The target was the HTH-type transcriptional repressor YtrA from Caproiciproducens sp. NJN-50.

Target sequence: MDIIIRSSGGPIYEQIVTQVRQAVLRGELKAGDPLPSMRALASDLRVSVITTKRAYEELEREGIVESMVGRGSFITGRDPGHLRDEGLRQVRAAAENAVDTARRYGIEETVMLEIVREIYGGMDNE

Starting nanobody, numbered sequentially rather than by an antibody scheme: QVQLVESGGGLVQPGGSLRLSCAASGFTFSRSAMNWYRQVPGQGLEWVTSISYDGETDYADSVKGRFTVSRDNPKSTVSLQMNSLKPEDTGVYYCMAMDEFSSPPDHWGQGTQVTVSS

Predicted starting complex, target first:
């Protein structure tokens, strides 16, 4: 599991949660896969243990991770479809806001689609 | 210059209380986890407690219910209230800071002595 901490990425615990969720969605982490202990991860990332504890608590709340007393933390056996559904809901809400703005300024659908393509292209070239 | 200066240590009888303070400067205190460690004679360095940048706390089992950590971001201080002290709590207590928004370095104070004896 390769976690990369960036100073512009917000609180470290959120960066950990986001990257684990993405790894599950991409199939890089699978049901039953063990995670490192909170202390081992904190040592590897050179962050406080309270940071990794908070990340694991959030992953547990989201249903991505299960913890077993004396055995550690594991990727849940649940289908990741709920994660994909939540992501789609968030994307739809953002798109509705963008379309509302476009309508206020008379920006047509074809221009909006070009903007979306340019944003995707810029992210790929970074 | 980053500085962490611990104070409030001293000699106290078993069952007594002490309040430690750590004054911080030279870094963004409000973005940092603040941590207390202790050097116990014969046992090496031991984690005691942490408080996150936004106030969540965690405690070693050996001190739960007896110790309370808190922070005052406007004053850039973290405090450790130590109640029901035991001889096993004797040691040098260090304050340590780690930024929660970027990777280290960590910053350490020079420590304050706590002695619990009859």

All structures and binding outcomes described here were computed by a predictive model rather than measured.

## Trial 1: Asp58Gln

The edit Asp58Gln neutralized a binder CDR2 residue that packed against target Lys53 and formed a salt bridge with it. The variant was inferior to the starting design by the score, and no reliable binding mode was predicted. Glutamine can form hydrogen bonds but cannot offset the charge of a lysine, so losing the ion pair was the likely cause.

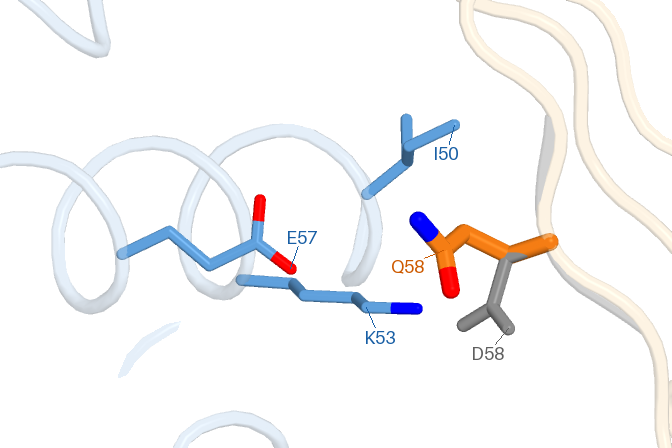
Binder edit Asp58Gln (old side chain gray, new orange) is overlaid on the earlier pose near target Ile50, Lys53 and Glu57 (blue). These views use one predicted model apiece and draw its polar contacts as dashes; a bond that most other predictions lack is treated as absent in the text.

## Trial 2: Phe101Asp

In the binder's CDR3, Phe101 lay against Gly10 and Pro11 of a target loop. Phe101Asp proved inferior to the starting design by the score, leaving the complex uncertain. Glycine and proline offer a surface suited to an aromatic ring, and a small carboxylate probably could neither cover it nor find a charged partner there.

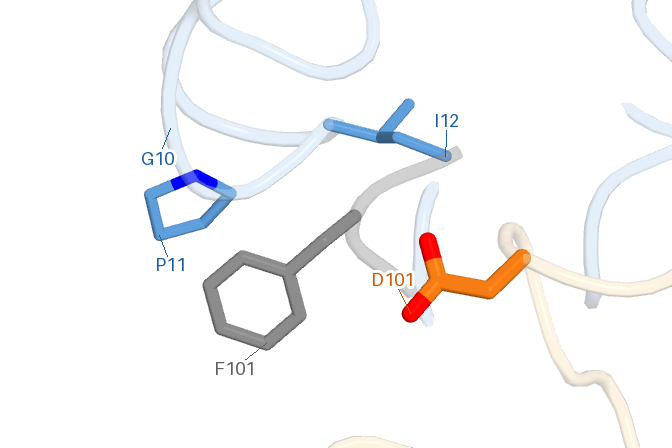
Phe101Asp is overlaid on the earlier pose beside target Gly10, Pro11 and Ile12.

## Trial 3: Pro104Gly

Pro104Gly removed a CDR3 proline that packed against target Arg46. By the score, this design was far superior and became the current lead. Gly104 formed a backbone-to-backbone hydrogen bond with Arg46, while the neighboring binder Ser103 now packed against the same arginine. Proline has no amide hydrogen and restricts the chain, so glycine plausibly freed the loop to pair with the target backbone.

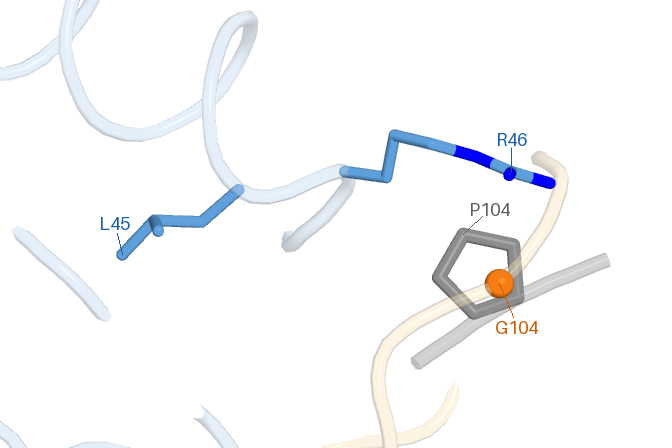
Pro104Gly is shown with target Leu45 and Arg46.

## Trial 4: Ser103Phe

Binder Ser103, which rested on target Arg46, received an aromatic ring through Ser103Phe. The result was far inferior to the current lead by the score, and the binder could not be placed with confidence. A bulky group next to Gly104 may have crowded the close approach of the two backbones.

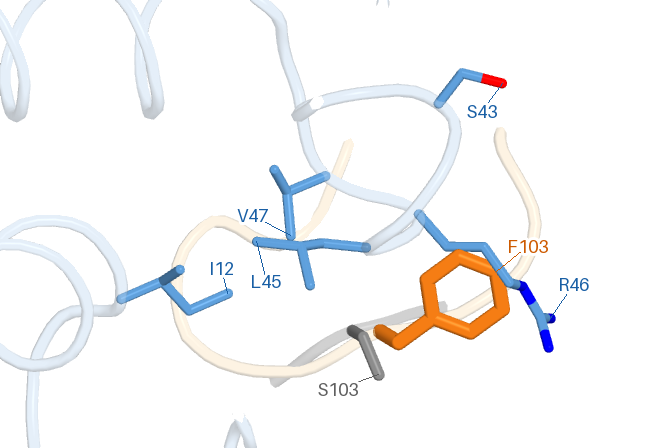
Ser103Phe is overlaid on the earlier pose among target Ile12, Ser43, Leu45, Arg46 and Val47.

## Trial 5: Ser52Tyr

Ser52Tyr enlarged a binder CDR2 residue that only grazed target Ile50 and Arg54. The score placed the variant far below the current lead. No dependable pose emerged, which suggested that the ring did not fit against the target helix as this design was seated.

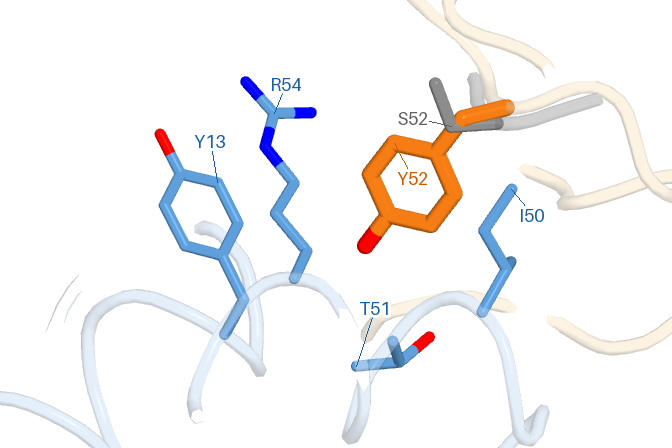
Ser52Tyr is overlaid on the earlier pose near target Tyr13, Ile50, Thr51 and Arg54.

## Trial 6: Asp58Phe, Ser102Tyr and Gly104Arg

Asp58Phe replaced the salt-bridge partner of target Lys53, Ser102Tyr a CDR3 residue lying on target Ser7, and Gly104Arg the glycine bonded to the Arg46 backbone. Together they were far inferior to the current lead by the score, with no well-defined complex. The lost ion pair, the added bulk and a positive charge near Arg46 could each have contributed.

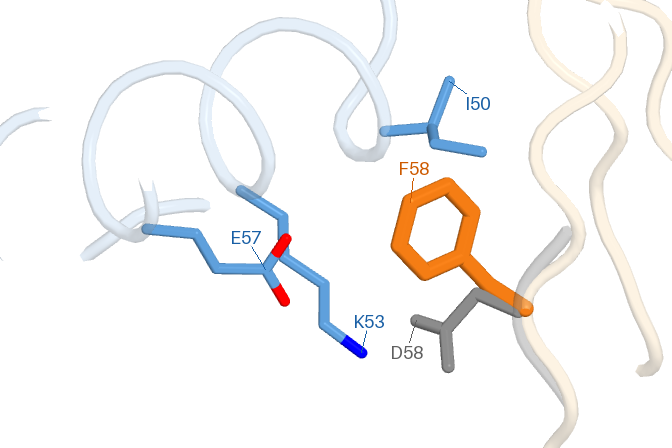
Asp58Phe is overlaid on the earlier pose with target Ile50, Lys53 and Glu57.

## Trial 7: Phe101Val, Ser103Asp and Pro105Glu

Three binder CDR3 positions changed, through Phe101Val at the contact with target Gly10 and Pro11, Ser103Asp at the contact with Arg46, and Pro105Glu at the fringe of that arginine. This combination was far inferior to the current lead by the score and yielded no trustworthy pose. Acids near Arg46 might seem complementary, but any benefit was perhaps outweighed by loss of the aromatic ring or an altered loop shape.

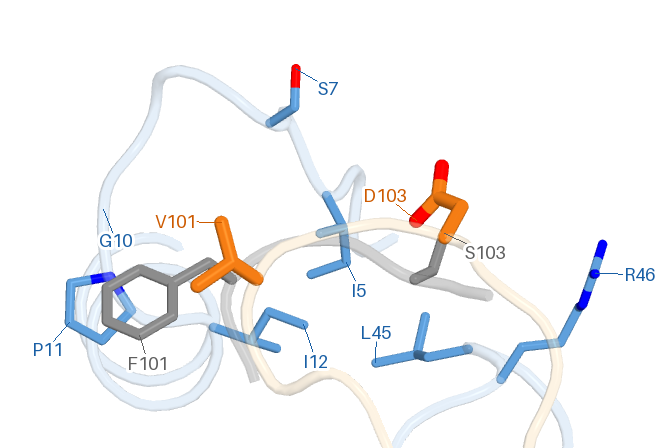
Ser103Asp and Phe101Val are overlaid on the earlier pose near target Gly10, Pro11, Ile12 and Arg46.

## Trial 8: Ser52Tyr, Tyr53Phe and Ser102Thr

Ser52Tyr was applied again at the light contact with target Ile50 and Arg54, joined by Tyr53Phe, at a CDR2 ring lying on Pro11, and Ser102Thr, at the contact with Ser7. The design was superior by the score, and all three edits passed into the current lead.

The pose shifted, with binder Tyr52 packing on Arg54, Phe53 remaining on Pro11 and Thr102 brushing Ile12. Binder Asn35 in CDR1 exchanged its hydrogen bond to Ser48 for packing on Ile50, which binder Ser50 left, and framework Trp47 met Lys53. Binder Asp58 kept its salt bridge to Lys53 but lost the packing and approached the like-charged Glu57. Since Ser52Tyr had fared poorly alone, one or both companion edits probably allowed a seating that accommodated the ring.

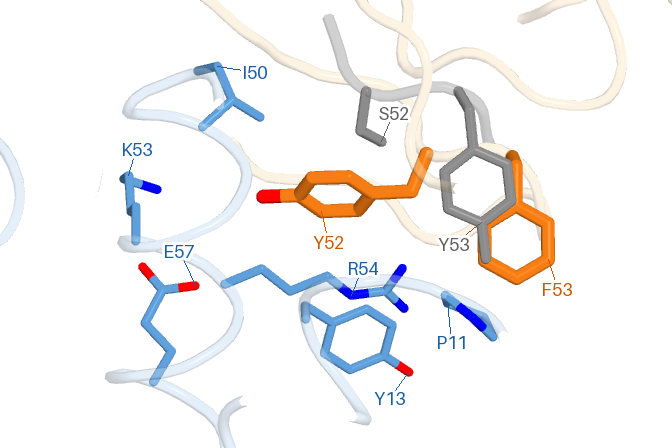
Tyr53Phe and Ser52Tyr are shown with target Pro11, Tyr13, Ile50, Lys53, Arg54 and Glu57.

## Trial 9: Ser103Phe

Ser103Phe was repeated in the new background, where the binder serine still packed on target Arg46. It was inferior to the current lead by the score, though by less than in trial 4. This time the ring settled against target Ile5, Ile12 and Val47. These hydrophobic contacts did not explain the decline, which may have reflected strain in the loop or loss of the serine's fit against Arg46.

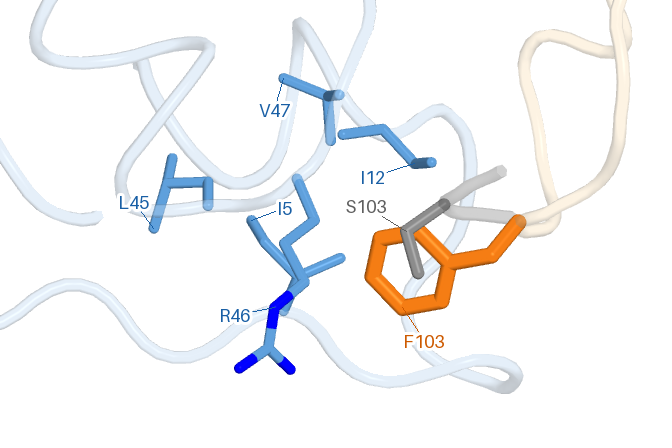
Ser103Phe is shown with target Ile5, Ile12, Leu45, Arg46 and Val47.

## Trial 10: Tyr52Asp, Asp58His and Thr102Gln

Tyr52Asp removed the binder ring on target Arg54, Asp58His the acid between Lys53 and Glu57, and Thr102Gln a marginal contact with Ile12. By the score, the variant was far inferior to the current lead, and its placement was unresolved. Giving up both ring packing and a salt bridge likely outweighed any relief of repulsion from Glu57, although the edits could not be separated.

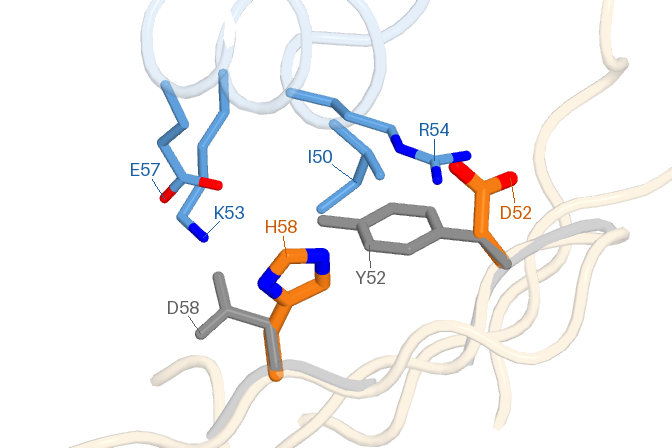
Tyr52Asp and Asp58His are overlaid on the earlier pose near target Ile50, Lys53, Arg54 and Glu57.

## Trial 11: Tyr52Arg

Tyr52Arg put a positive charge in place of the binder ring that packed on target Arg54. The edit gave a design inferior to the current lead by the score. The binder adopted a different pose, with Arg52 close to the similarly charged target Lys53. A helix presenting both Lys53 and Arg54 probably disfavored another cation.

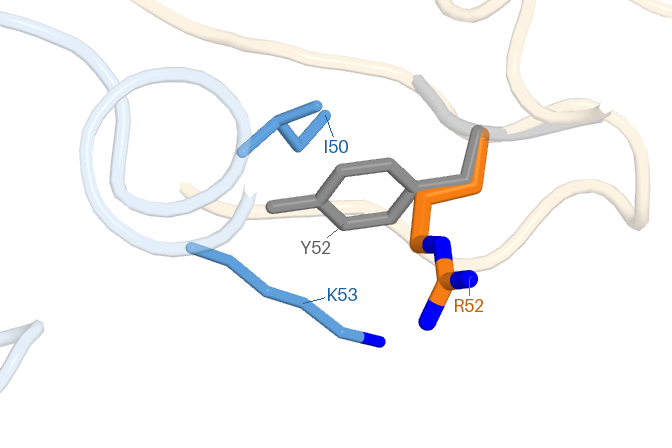
Tyr52Arg is shown with target Ile50 and Lys53, the old binder laid onto the new pose.

## Trial 12: Phe53Tyr

Phe53Tyr restored the hydroxyl to the binder ring lying on target Pro11. The variant was comparable by the score, and the current lead kept Phe53. Tyrosine packed on Pro11 too, so the hydroxyl appeared to matter little. This variant differed from that of trial 5 only by Thr102, pointing to the threonine as the edit that made Tyr52 acceptable. Its sparse contacts did not reveal how.

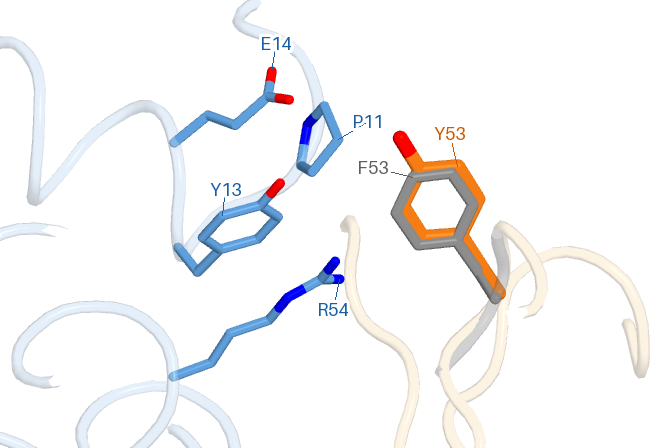
Phe53Tyr is shown with target Pro11, Tyr13, Glu14 and Arg54.

## Trial 13: Tyr52Thr

With Tyr52Thr, a small polar side chain replaced the binder ring on target Arg54. The score ranked it inferior to the current lead. Thr52 packed on Ile50 instead, and the pose moved back toward the earlier arrangement. Binder Ser50, Asp58 and Met98 packed on target Ile50, Lys53 and Val47, respectively, while the contacts of binder Asn35 and Trp47 disappeared, as did the approach of Asp58 to Glu57. Tyrosine therefore seemed to sustain the shifted pose, perhaps by lying along the arginine side chain.

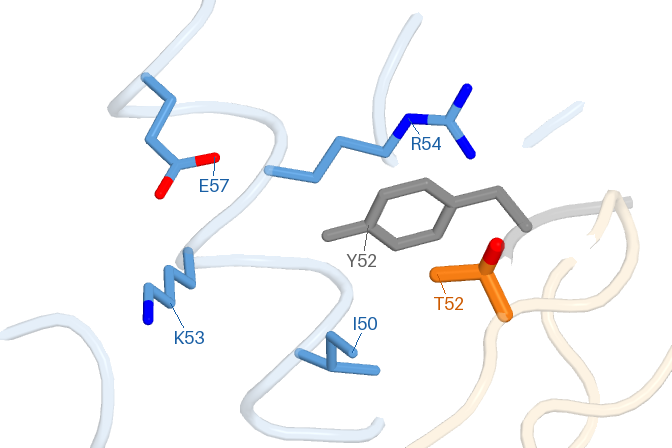
Tyr52Thr is shown with target Ile50, Lys53, Arg54 and Glu57.

## Trial 14: Phe53Met, Met96Tyr and Asp106His

Phe53Met altered the binder's contact with target Pro11. In CDR3, Met96Tyr enlarged a residue just reaching Ser48 and Ile50, and Asp106His replaced one hydrogen-bonded to Ser48. The set was far inferior to the current lead by the score, and no convincing complex was obtained. Weaker packing on the proline, crowding near Ile50 and loss of the hydrogen bond were all possible causes.

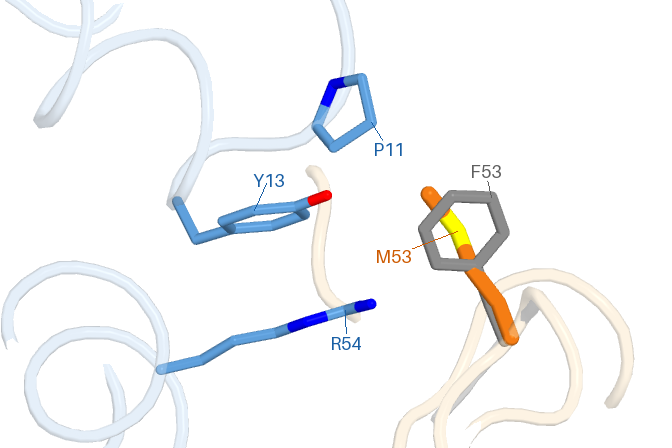
Phe53Met is overlaid on the earlier pose beside target Pro11, Tyr13 and Arg54.

## Trial 15: Phe101Leu, Ser103Arg and Gly104Arg

Phe101Leu changed the binder ring on target Gly10 and Pro11. Ser103Arg and Gly104Arg replaced residues that, respectively, packed on Arg46 and by then only skimmed it. Relative to the current lead, the outcome was far inferior by the score, without a credible pose. Two long cations beside Arg46 plausibly caused repulsion and crowding, though the leucine may also have contributed.

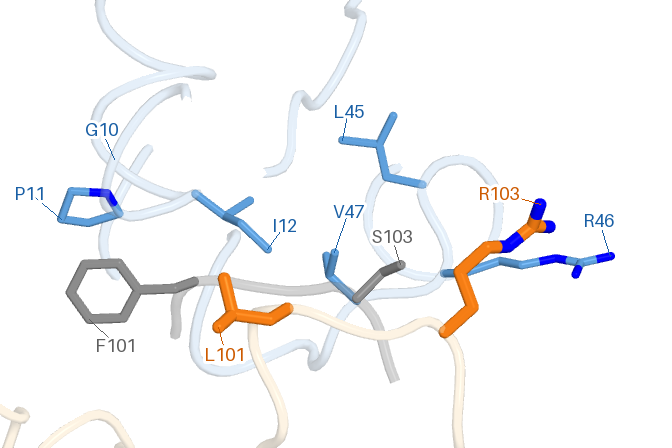
Ser103Arg and Phe101Leu are overlaid on the earlier pose near target Gly10, Pro11, Ile12 and Arg46.

## Trial 16: Met98Ala

Met98Ala shortened a binder CDR3 side chain that packed on target Ser48 and Ile50. This design was superior by the score and replaced the current lead. Ala98 retained only a faint contact with Ser48, while binder Tyr52 and Met96 packed on Ile50 in the resulting complex. Removing the methionine may have let the surrounding residues settle more closely.

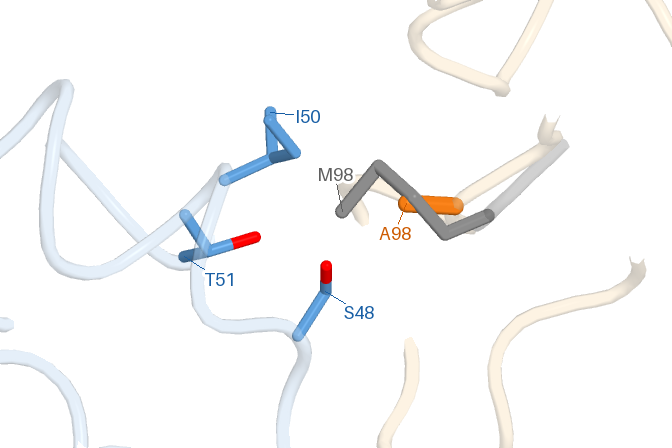
Met98Ala is shown with target Ser48, Ile50 and Thr51.

## Final design and target preferences

The best design overall came from trial 16 and carried Ser52Tyr, Tyr53Phe, Met98Ala, Ser102Thr and Pro104Gly. It was far superior to the starting nanobody by the score, and its interface was predicted with confidence.

Final sequence: QVQLVESGGGLVQPGGSLRLSCAASGFTFSRSAMNWYRQVPGQGLEWVTSIYFDGETDYADSVKGRFTVSRDNPKSTVSLQMNSLKPEDTGVYYCMAADEFTSGPDHWGQGTQVTVSS

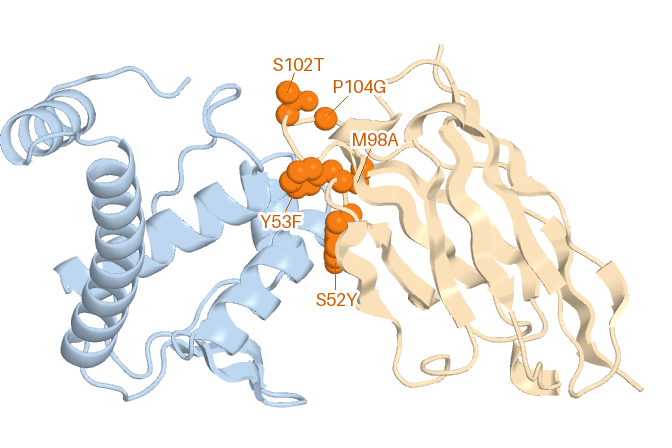
The final complex is shown with the target pale blue, the binder pale orange and the side chains that differ from the start as orange spheres.

The predictions favored acidic binder residues facing the target's basic helix. Asp58 paired with Lys53 despite the nearby Glu57, and Asp54, Glu56 and Glu100 paired with Arg54. Binder Asn35, Tyr52 and Met96 packed around target Ile50, and Trp47 lay on Lys53. Tyrosine, which also covered Arg54, was preferred at binder position 52, provided Thr102 accompanied it.

At the target's Gly10 and Pro11, the predictions favored aromatic rings, with Phe101 and either phenylalanine or tyrosine at binder position 53. Backbone hydrogen bonds joined binder Glu100 to target Ile12 and Gly104 to Arg46, while Asp106 bonded to Ser48. Small side chains were preferred at binder positions 98, 103 and 104.

The predictions argued against removing the charge of Asp58 or the ring of Phe101, adding bulk at position 103, keeping proline at 104, and placing positive charges near target Arg46, Lys53 or Arg54.